Client: The target is a C-CAP/cofactor C-like domain-containing protein from Aphanomyces, possibly just one domain. Its site is a surface of strands with adjoining loops and helices.

Target sequence: MTVNSMPTLLRSMQARRPPLCVEHVRDQRLELDADETAFGVHLRGVERCDIVCTACRVAQISIEDCADVRVSFVSVVASVEVMRCRGVHLTYAGSCGTITIDGSSHIAMNIPAATVDAVWVVATRVSHLCLRLQKDDDDGILPTTASTSKAGSDSIDASDKPVNARDLVLDVVDNSTITWQNGAFVASPLERHALFTTL

Starting minibinder, with 75 residues in three helices: DEEKRERVYESRRELSQVVAWKIYEIIENGGDDDDDEERLFKLAQKIERKINYLMSEGKFEKAEEIVEKEIEKLQ

In silico complex, binder last:
């Protein structure tokens, strides 16, 4: 019964529509409908699945208590969260501002080169973490300049940044932020300096 | 502590949805509010940074309070 669905209540419900929940699914490939995922996706207890989010934008993706899951998406407006998972592979084509990983192991992600400078990966209590830069022309011979560390001198040529940072592989990661800086993924500890800076 | 951590994650998910809704409203109104959208993205990242730091210190209740405060500011 929706008799008490006054305008104000309806707007609150619209502003906070629940995410699409996928729970306890195993051993399959799921394509999630774009019109049901705009306000978020929550995976819980999913095992050995390929999850494909086809929407151009998803509000957030929460992956919790999952194992051996591949998740593909285009863009996420707010964040992707991975909690208490084992074996999660994230792949996306557009943009994602924050990926938070907590209490998890064997987490990998393919981050598109076009938006790699916009993503923040935060990892706490994580083991075996792999970040890979996915470039548009990786399908051919891609030396990825792994052995080239030399520097150009022009500012537009900021090519003196390491272009060989195809992967960042970390065995144990705790309380760290990973960002793309100067052509490489750089892991930095979470520091109380951020709190002091906002004084 | 694990229960307190979960409450922070639930609050963070709510904040993420509020931010996404605000950006969706900007886009749906068809305006040239790219500066507002960028500002909201950066605000969300700054909040996430602070929250992640507090959680790494075990200060889950403080983290939850900040998330709730930021949600109220956005509404």
């Amino acid at each position: 019964m929706t008799v008490n669905s006054m305008p104000t209540l309806l707007r609150s419900m619209q502003a906070r529509r629940p995410p699409l929940c996928v729970e306890h699914v195993r051993d399959q490939r799921l394509e999630l409908d774009a019109d049901e995922t705009a306000f978020g996706v929550h995976l819980r207890g999913v095992e050995r699945c390929d999850i494909v989010c086809t929407a151009c934008r998803v509000a957030q993706i929460s992956i919790e208590d999952c194992a051996d899951v591949r998740v593909s998406f285009v863009s996420v407006v707010a964040s992707v969260e991975v909690m208490r998972c084992r074996g999660v592979h994230l792949t996306y084509a557009g943009s994602c501002g924050t990926i938070t990983i907590d209490g998890s192991s064997h987490i990998a992600m393919n981050i598109p080169a076009a938006t790699v400078d916009a993503v923040w990966v935060v990892a706490t209590r994580v083991s075996h973490l792999c970040l890979r830069l996915q470039k548009d022309d990786d399908d051919g011979i891609l030396p990825t300049t792994a052995s080239t560390s030399k520097a150009g001198s022009d500012s537009i040529d900021a090519s003196d940044k390491p272009v060989n940072a195809r992967d960042l592989v970390l065995d144990v990661v705790d309380n760290s932020t990973i960002t793309w800086q100067n052509g490489a993924f750089v892991a930095s500890p979470l520091e109380r300096h951020a709190l002091f800076t906002t004084l | 502590d694990e229960e307190k951590r979960e409450r922070v994650y639930e609050s963070r998910r709510e904040l993420s949805q509020v931010v996404a809704w605000k950006i969706y409203e900007i886009i749906e109104n068809g305006g040239d509010d790219d500066d507002d959208e960028e500002r909201l993205f950066k605000l969300a990242q700054k909040i996430e940074r602070k929250i992640n730091y507090l959680m790494s210190e075990g200060k889950f209740e403080k983290a939850e309070e900040i998330v709730e405060k930021e949600i109220e500011k956005l509404q």

Consultant: The structures and binding effects we discuss are all computed and would need confirming by experiment. Mutations are always in the binder, and the residues they contact are the target's.

Client: Binder R5, in helix 1, forms a salt bridge with target D102 and lies against R125. Does R to N at position 5 compromise binding?

Consultant: No, it's a large predicted improvement, and this mutant becomes the parent, the design later mutations build on. N5 has no steady contact, but the pose shifts: binder S16 gains a hydrogen bond to target E81, and binder Y24 meets target R57. Removing a positive charge beside R125 may outweigh the lost bridge.

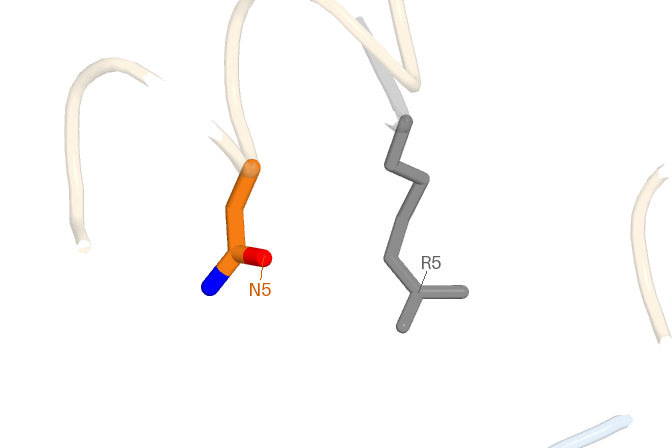
R to N at position 5, old side chain gray and new orange; target residues, blue elsewhere, are too distant to draw. Dashes in these pictures mark polar contacts in a single prediction; only those that persist from model to model count as bonds in the text.

Client: Binder E28 pairs with target R57, F41 in helix 2 rests on V77 and S95, and I71 grazes L9. Do E to K at position 28, F to D at position 41 and I to E at position 71 favour binding or disfavour it?

Consultant: They strongly disfavour it in the prediction, leaving no reliable pose. Lysine may repel R57, and aspartate probably suits hydrophobic V77 poorly, but neither is isolated.

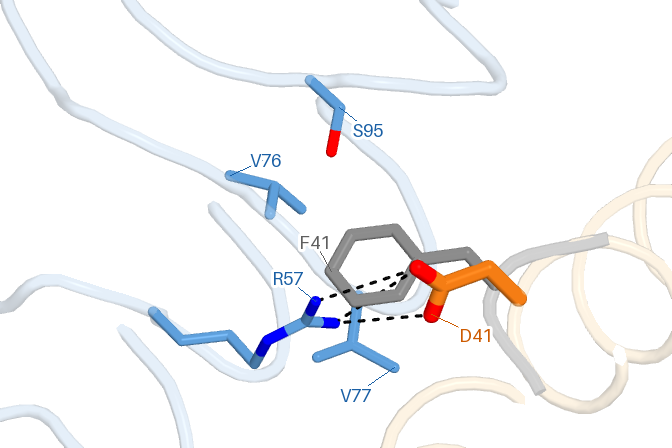
F to D at position 41, with target R57, V77 and S95.

Client: Binder Y53 lies against target E191, R192 and L195, while R7 and L43 lack steady contacts. Would you expect R to E at position 7, L to R at position 43 and Y to F at position 53 to help engagement?

Consultant: No, I'd expect them to hinder it greatly. F53 trades L195 for F196, and the other two still make no lasting contact. That hardly explains the loss; arginine at 43 might disturb the binder's own packing.

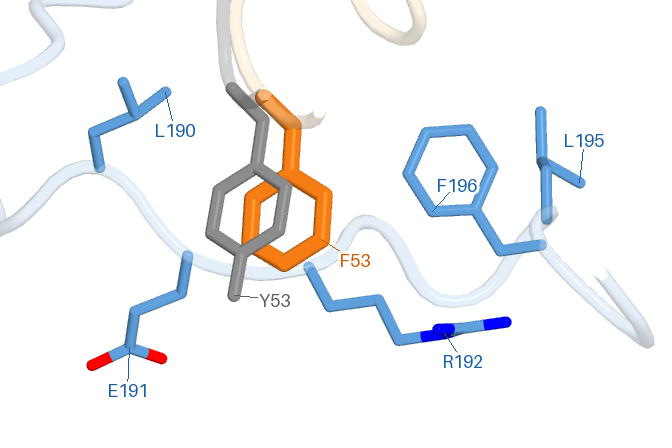
Y to F at position 53, with target E191, R192, L195 and F196.

Client: Binder S16 hydrogen-bonds to target S79 and E81, N52 bonds to T100 and touches W120 and V122, and E6 has no steady partner. Do E to R at position 6, S to Q at position 16 and N to H at position 52 compromise binding?

Consultant: Yes, they're predicted to. The pose moves, Q16 only brushes Q60 and E81, and H52 keeps just W120. The larger side chains probably fit those hydrogen-bonding sites less well.

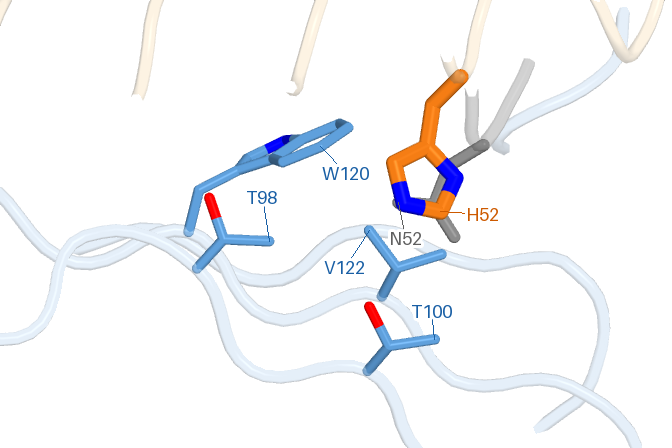
N to H at position 52, with target T100, W120 and V122.

Client: Take that serine alone, with its bonds to target S79 and E81. Does S to T at position 16 favour binding or disfavour it?

Consultant: It sharply disfavours modelled binding. The binder shifts, and T16 merely grazes target A78. With this parent's surrounding residues, the extra methyl may keep the hydroxyl from its partners.

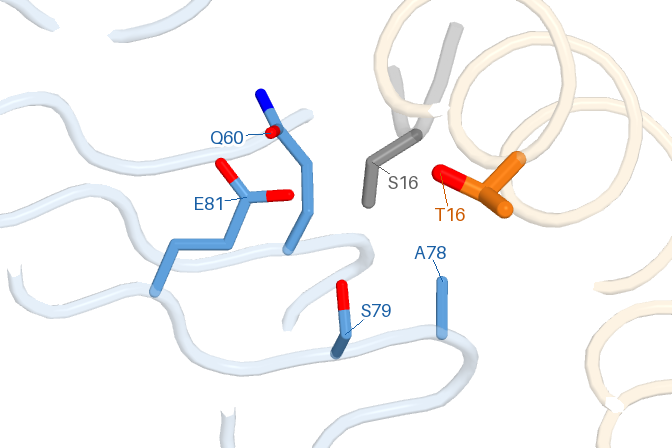
S to T at position 16, with target A78, S79 and E81.

Client: Binder R12 pairs with target D102, E14 brushes M13, and N52 bonds to T100. Would you expect R to P at position 12, E to K at position 14 and N to E at position 52 to help?

Consultant: No, predicted engagement is far poorer, with no dependable pose. Proline cannot make the salt bridge and probably distorts helix 1, though the other mutations may contribute.

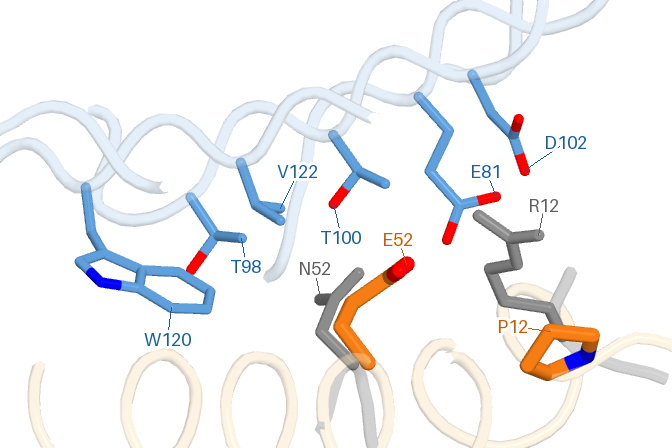
R to P at position 12 and N to E at position 52, overlaid on the parent's pose, with target T100, D102 and W120.

Client: Binder R13 forms a salt bridge with target E64, L15 touches L9, and W21 lies against R16, R17 and F39. Do R to L at position 13, L to F at position 15 and W to Y at position 21 compromise binding?

Consultant: Yes, severely, by prediction. In a shifted pose, L13 meets Q60, F15 loses steady contact and Y21 keeps only F39. Binder S16 also loses its hydrogen bonds, so weaker polar anchoring is a plausible cause.

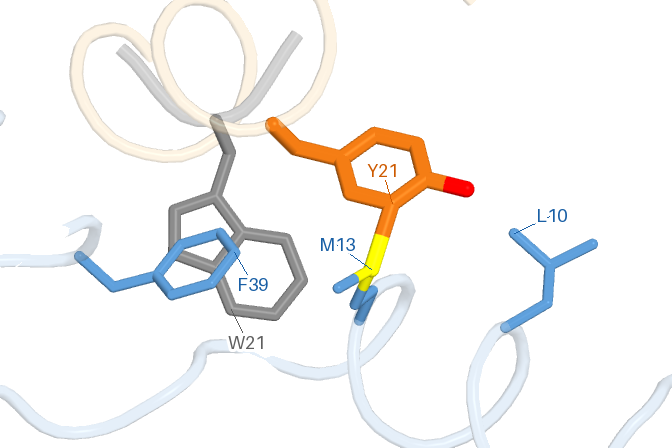
W to Y at position 21, with target L10, M13 and F39.

Client: Binder I27 rests on target R57 and V77, E48 touches A78, S79 and T98 near E81, and N52 bonds to T100. Do I to K at position 27, E to Q at position 48 and N to H at position 52 favour binding?

Consultant: They're computed to disfavour it heavily. The pose changes, Q48 keeps S79 and T98, and H52 bonds to T124 instead. K27 puts positive charge beside R57, which loses its bridge to binder E28, so repulsion may contribute.

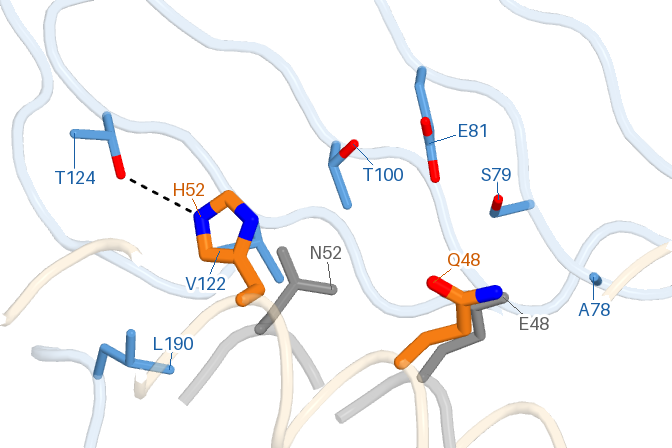
E to Q at position 48 and N to H at position 52, with target S79, E81, T100 and T124.

Client: Binder Q17 skims target P19 and Q60, F41 covers V77 and S95, and K46 has no steady partner. Would you expect Q to M at position 17, F to Y at position 41 and K to M at position 46 to help?

Consultant: No, predicted engagement seems unaffected, so the parent stays. Y41 keeps the ring's contacts, M17 adds L10, and M46 reaches L195. Losing the bridge from binder R13 to target E64 may offset those gains.

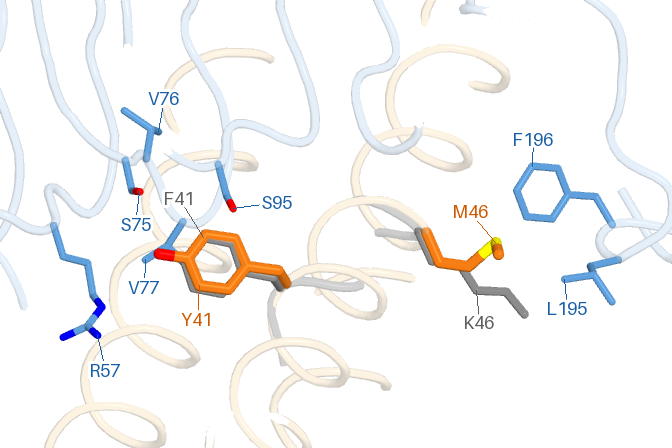
F to Y at position 41 and K to M at position 46, with target V77, S95 and L195.

Client: Binder E14 only brushes target M13. Does E to M at position 14 compromise binding relative to the parent?

Consultant: Yes, modelled binding is weaker, although M14 reaches target R11 and Q14. Binder R13 loses target S62, but the contacts offer no clear explanation.

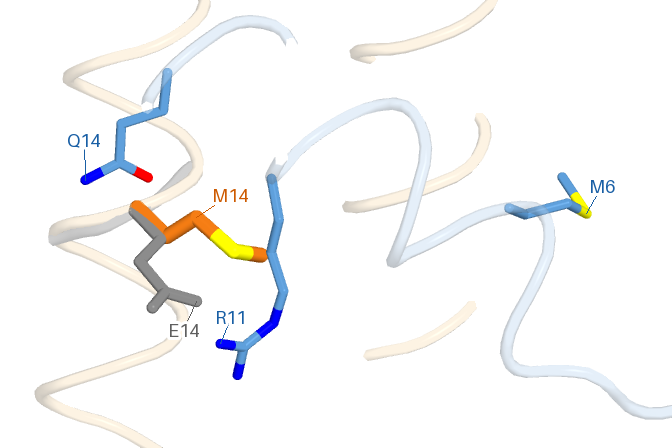
E to M at position 14, with target M6, R11 and Q14.

Client: Back to binder W21, against target R16, R17 and F39. Does W to Y at position 21 alone favour binding or disfavour it?

Consultant: Neither, the prediction suggests, so tryptophan stays. The pose adjusts, and Y21 touches M13, Q14, R17 and F39 while hydrogen-bonding to the R17 backbone. Either ring seems adequate, which points to positions 13 and 15, or the combination, in the earlier triple mutant.

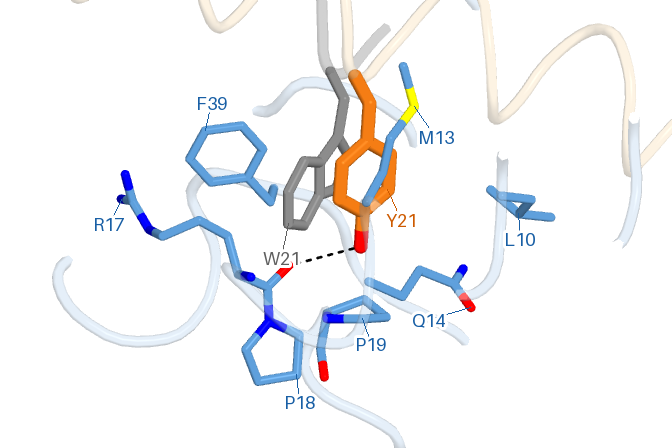
W to Y at position 21, with target M13, Q14, R17 and F39.

Client: Binder R7 lacks a steady contact, L15 touches target L9, and F41 covers V77 and S95. Would you expect R to V at position 7, L to I at position 15 and F to D at position 41 to help?

Consultant: No, I'd expect much poorer engagement, and no credible pose emerges. Both mutants carrying D41 behave this way, which casts suspicion on a short acid beside V77 without isolating it.

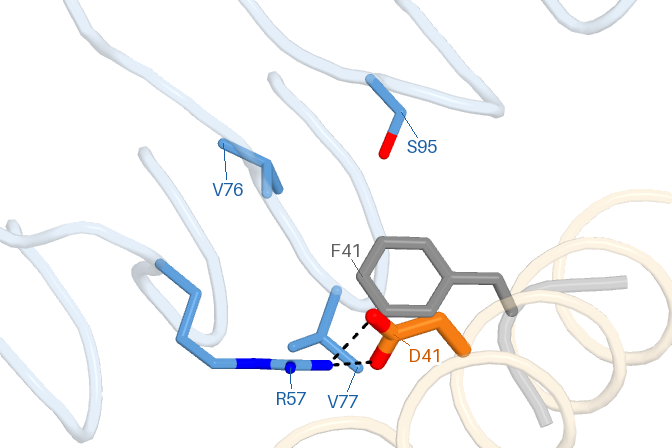
F to D at position 41, with target V76, V77 and S95.

Client: Binder E25 has no steady partner, F41 sits on target V77 and S95, and Y53 on E191, R192 and L195. Do E to K at position 25, F to L at position 41 and Y to F at position 53 compromise binding?

Consultant: Yes, the predicted loss is large. K25 finds no partner, L41 keeps only V77, and F53 touches R192 and F196. Both mutants with F53 fare badly, so tyrosine's hydroxyl may matter, though each carries other mutations.

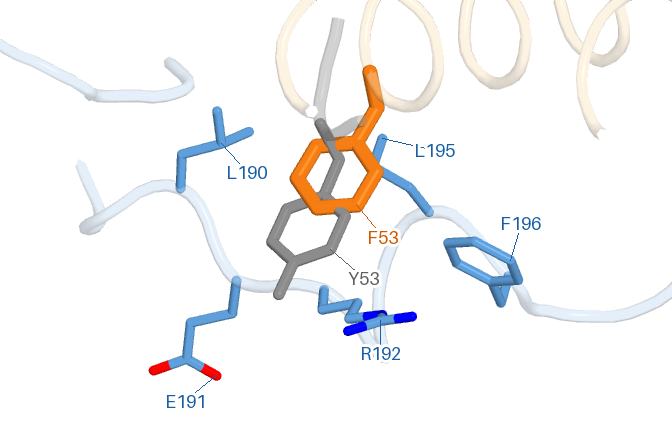
Y to F at position 53, with target E191, R192 and F196.

Client: Binder V18 nestles against target L9 and M13, binder E64 in helix 3 grazes L9, and R7 has no lasting contact. Do R to V at position 7, V to N at position 18 and E to V at position 64 favour binding?

Consultant: They greatly disfavour computed binding. V64 settles against M6 and L9, but N18 retains only M13. A polar amide probably suits that hydrophobic patch poorly.

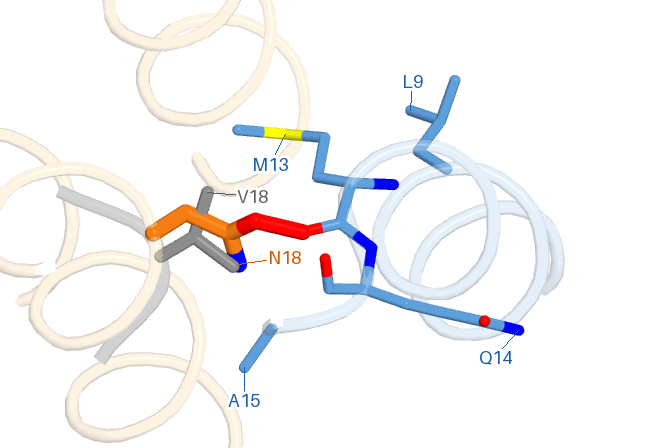
V to N at position 18, with target L9 and M13.

Client: Binder Y9 has no steady contact in this parent, Y24 touches target A38, F39, R57 and A59, and R49 rests on W120. Would you expect Y to R at position 9, Y to S at position 24 and R to Q at position 49 to help?

Consultant: Yes, they're predicted to help, and all three enter the new parent. R9 forms a salt bridge with D102 despite nearby target R84 and R125, S24 keeps F39 and A59, and Q49 keeps W120. The bridge is a plausible contributor, but the credit belongs to the set.

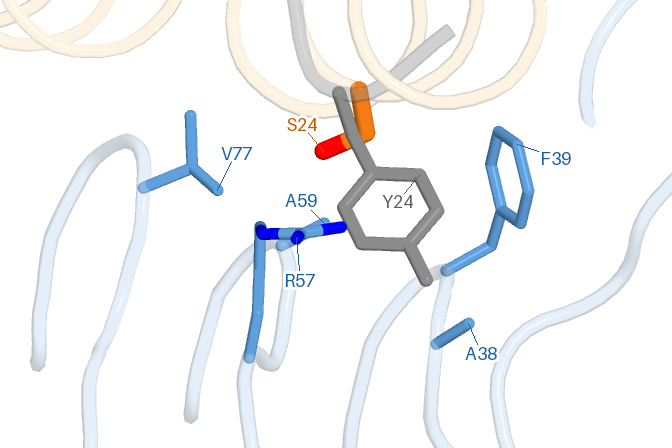
Y to S at position 24, with target A38, F39, R57 and A59.

Client: Now binder S16 bonds to target Q60, S79 and E81, F41 touches R57, V77 and S95, and E48 touches T98 near E81. Do S to T at position 16, F to R at position 41 and E to N at position 48 compromise binding?

Consultant: No, it's a predicted improvement, and this becomes the parent. T16 hydrogen-bonds to E81. R41 lies along V77, S95, C96 and G97 and bonds to the V76 backbone. N48 bonds to T98 and the A78 backbone, probably also relieving repulsion from E81. Threonine, harmful alone earlier, may be accommodated or simply outweighed here.

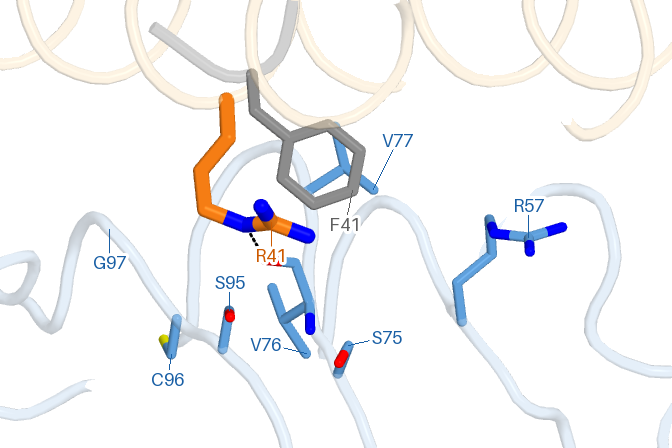
F to R at position 41, with target V76, V77, S95, C96 and G97.

Client: Binder W21 now touches target M13, Q14, R16, R17 and F39, E25 pairs with R16 and touches F39, and I27 rests on R57 and V77. Do W to Y at position 21, E to M at position 25 and I to V at position 27 favour binding or disfavour it?

Consultant: Neither, it seems from the prediction, so the parent stands. Y21 preserves tryptophan's hydrogen bonds to the M13 and R17 backbones, M25 keeps F39 without the bridge, and V27 just skims R57. The retained contacts may be enough.

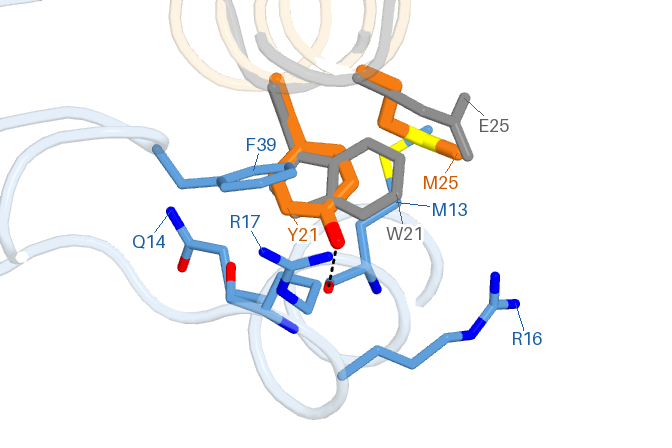
W to Y at position 21 and E to M at position 25, with target M13, R16, R17 and F39.

Client: Which design comes out best?

Consultant: The one carrying N5, R9, T16, S24, R41, N48 and Q49. Its predicted binding is far better than the start's, with a confidently modelled interface.

Final sequence: DEEKNERVRESRRELTQVVAWKISEIIENGGDDDDDEERLRKLAQKINQKINYLMSEGKFEKAEEIVEKEIEKLQ

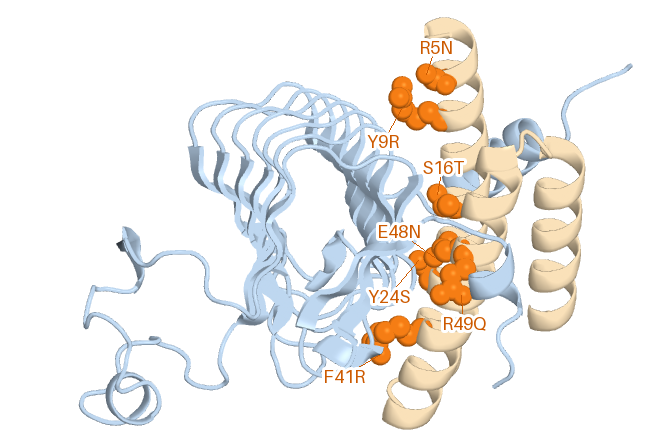
The final complex, target pale blue and binder pale orange, with side chains that differ from the start as orange spheres.

Client: So what does this target want from a binder?

Consultant: On helix 1, the predictions favour arginines at 9, 12 and 13 facing target D102 and E64, but neutral asparagine at 5 beside target R125. They favour a small hydroxyl at 16 placed to reach target E81, hydrophobic valine at 18 against target M13, and tryptophan or tyrosine at 21 against target F39.

On helix 2, they favour an aromatic ring or arginine's long chain at 41 over target V77, neutral amides at 48 and 52 by target T98 and W120, and tyrosine at 53 against target R192.

They argue against aspartate at 41, proline at 12, lysine at 27, asparagine at 18 and methionine at 14. Most of these preferences come from combined mutations, and position 16 shows that one mutation can appear in both a weaker and a stronger predicted binder.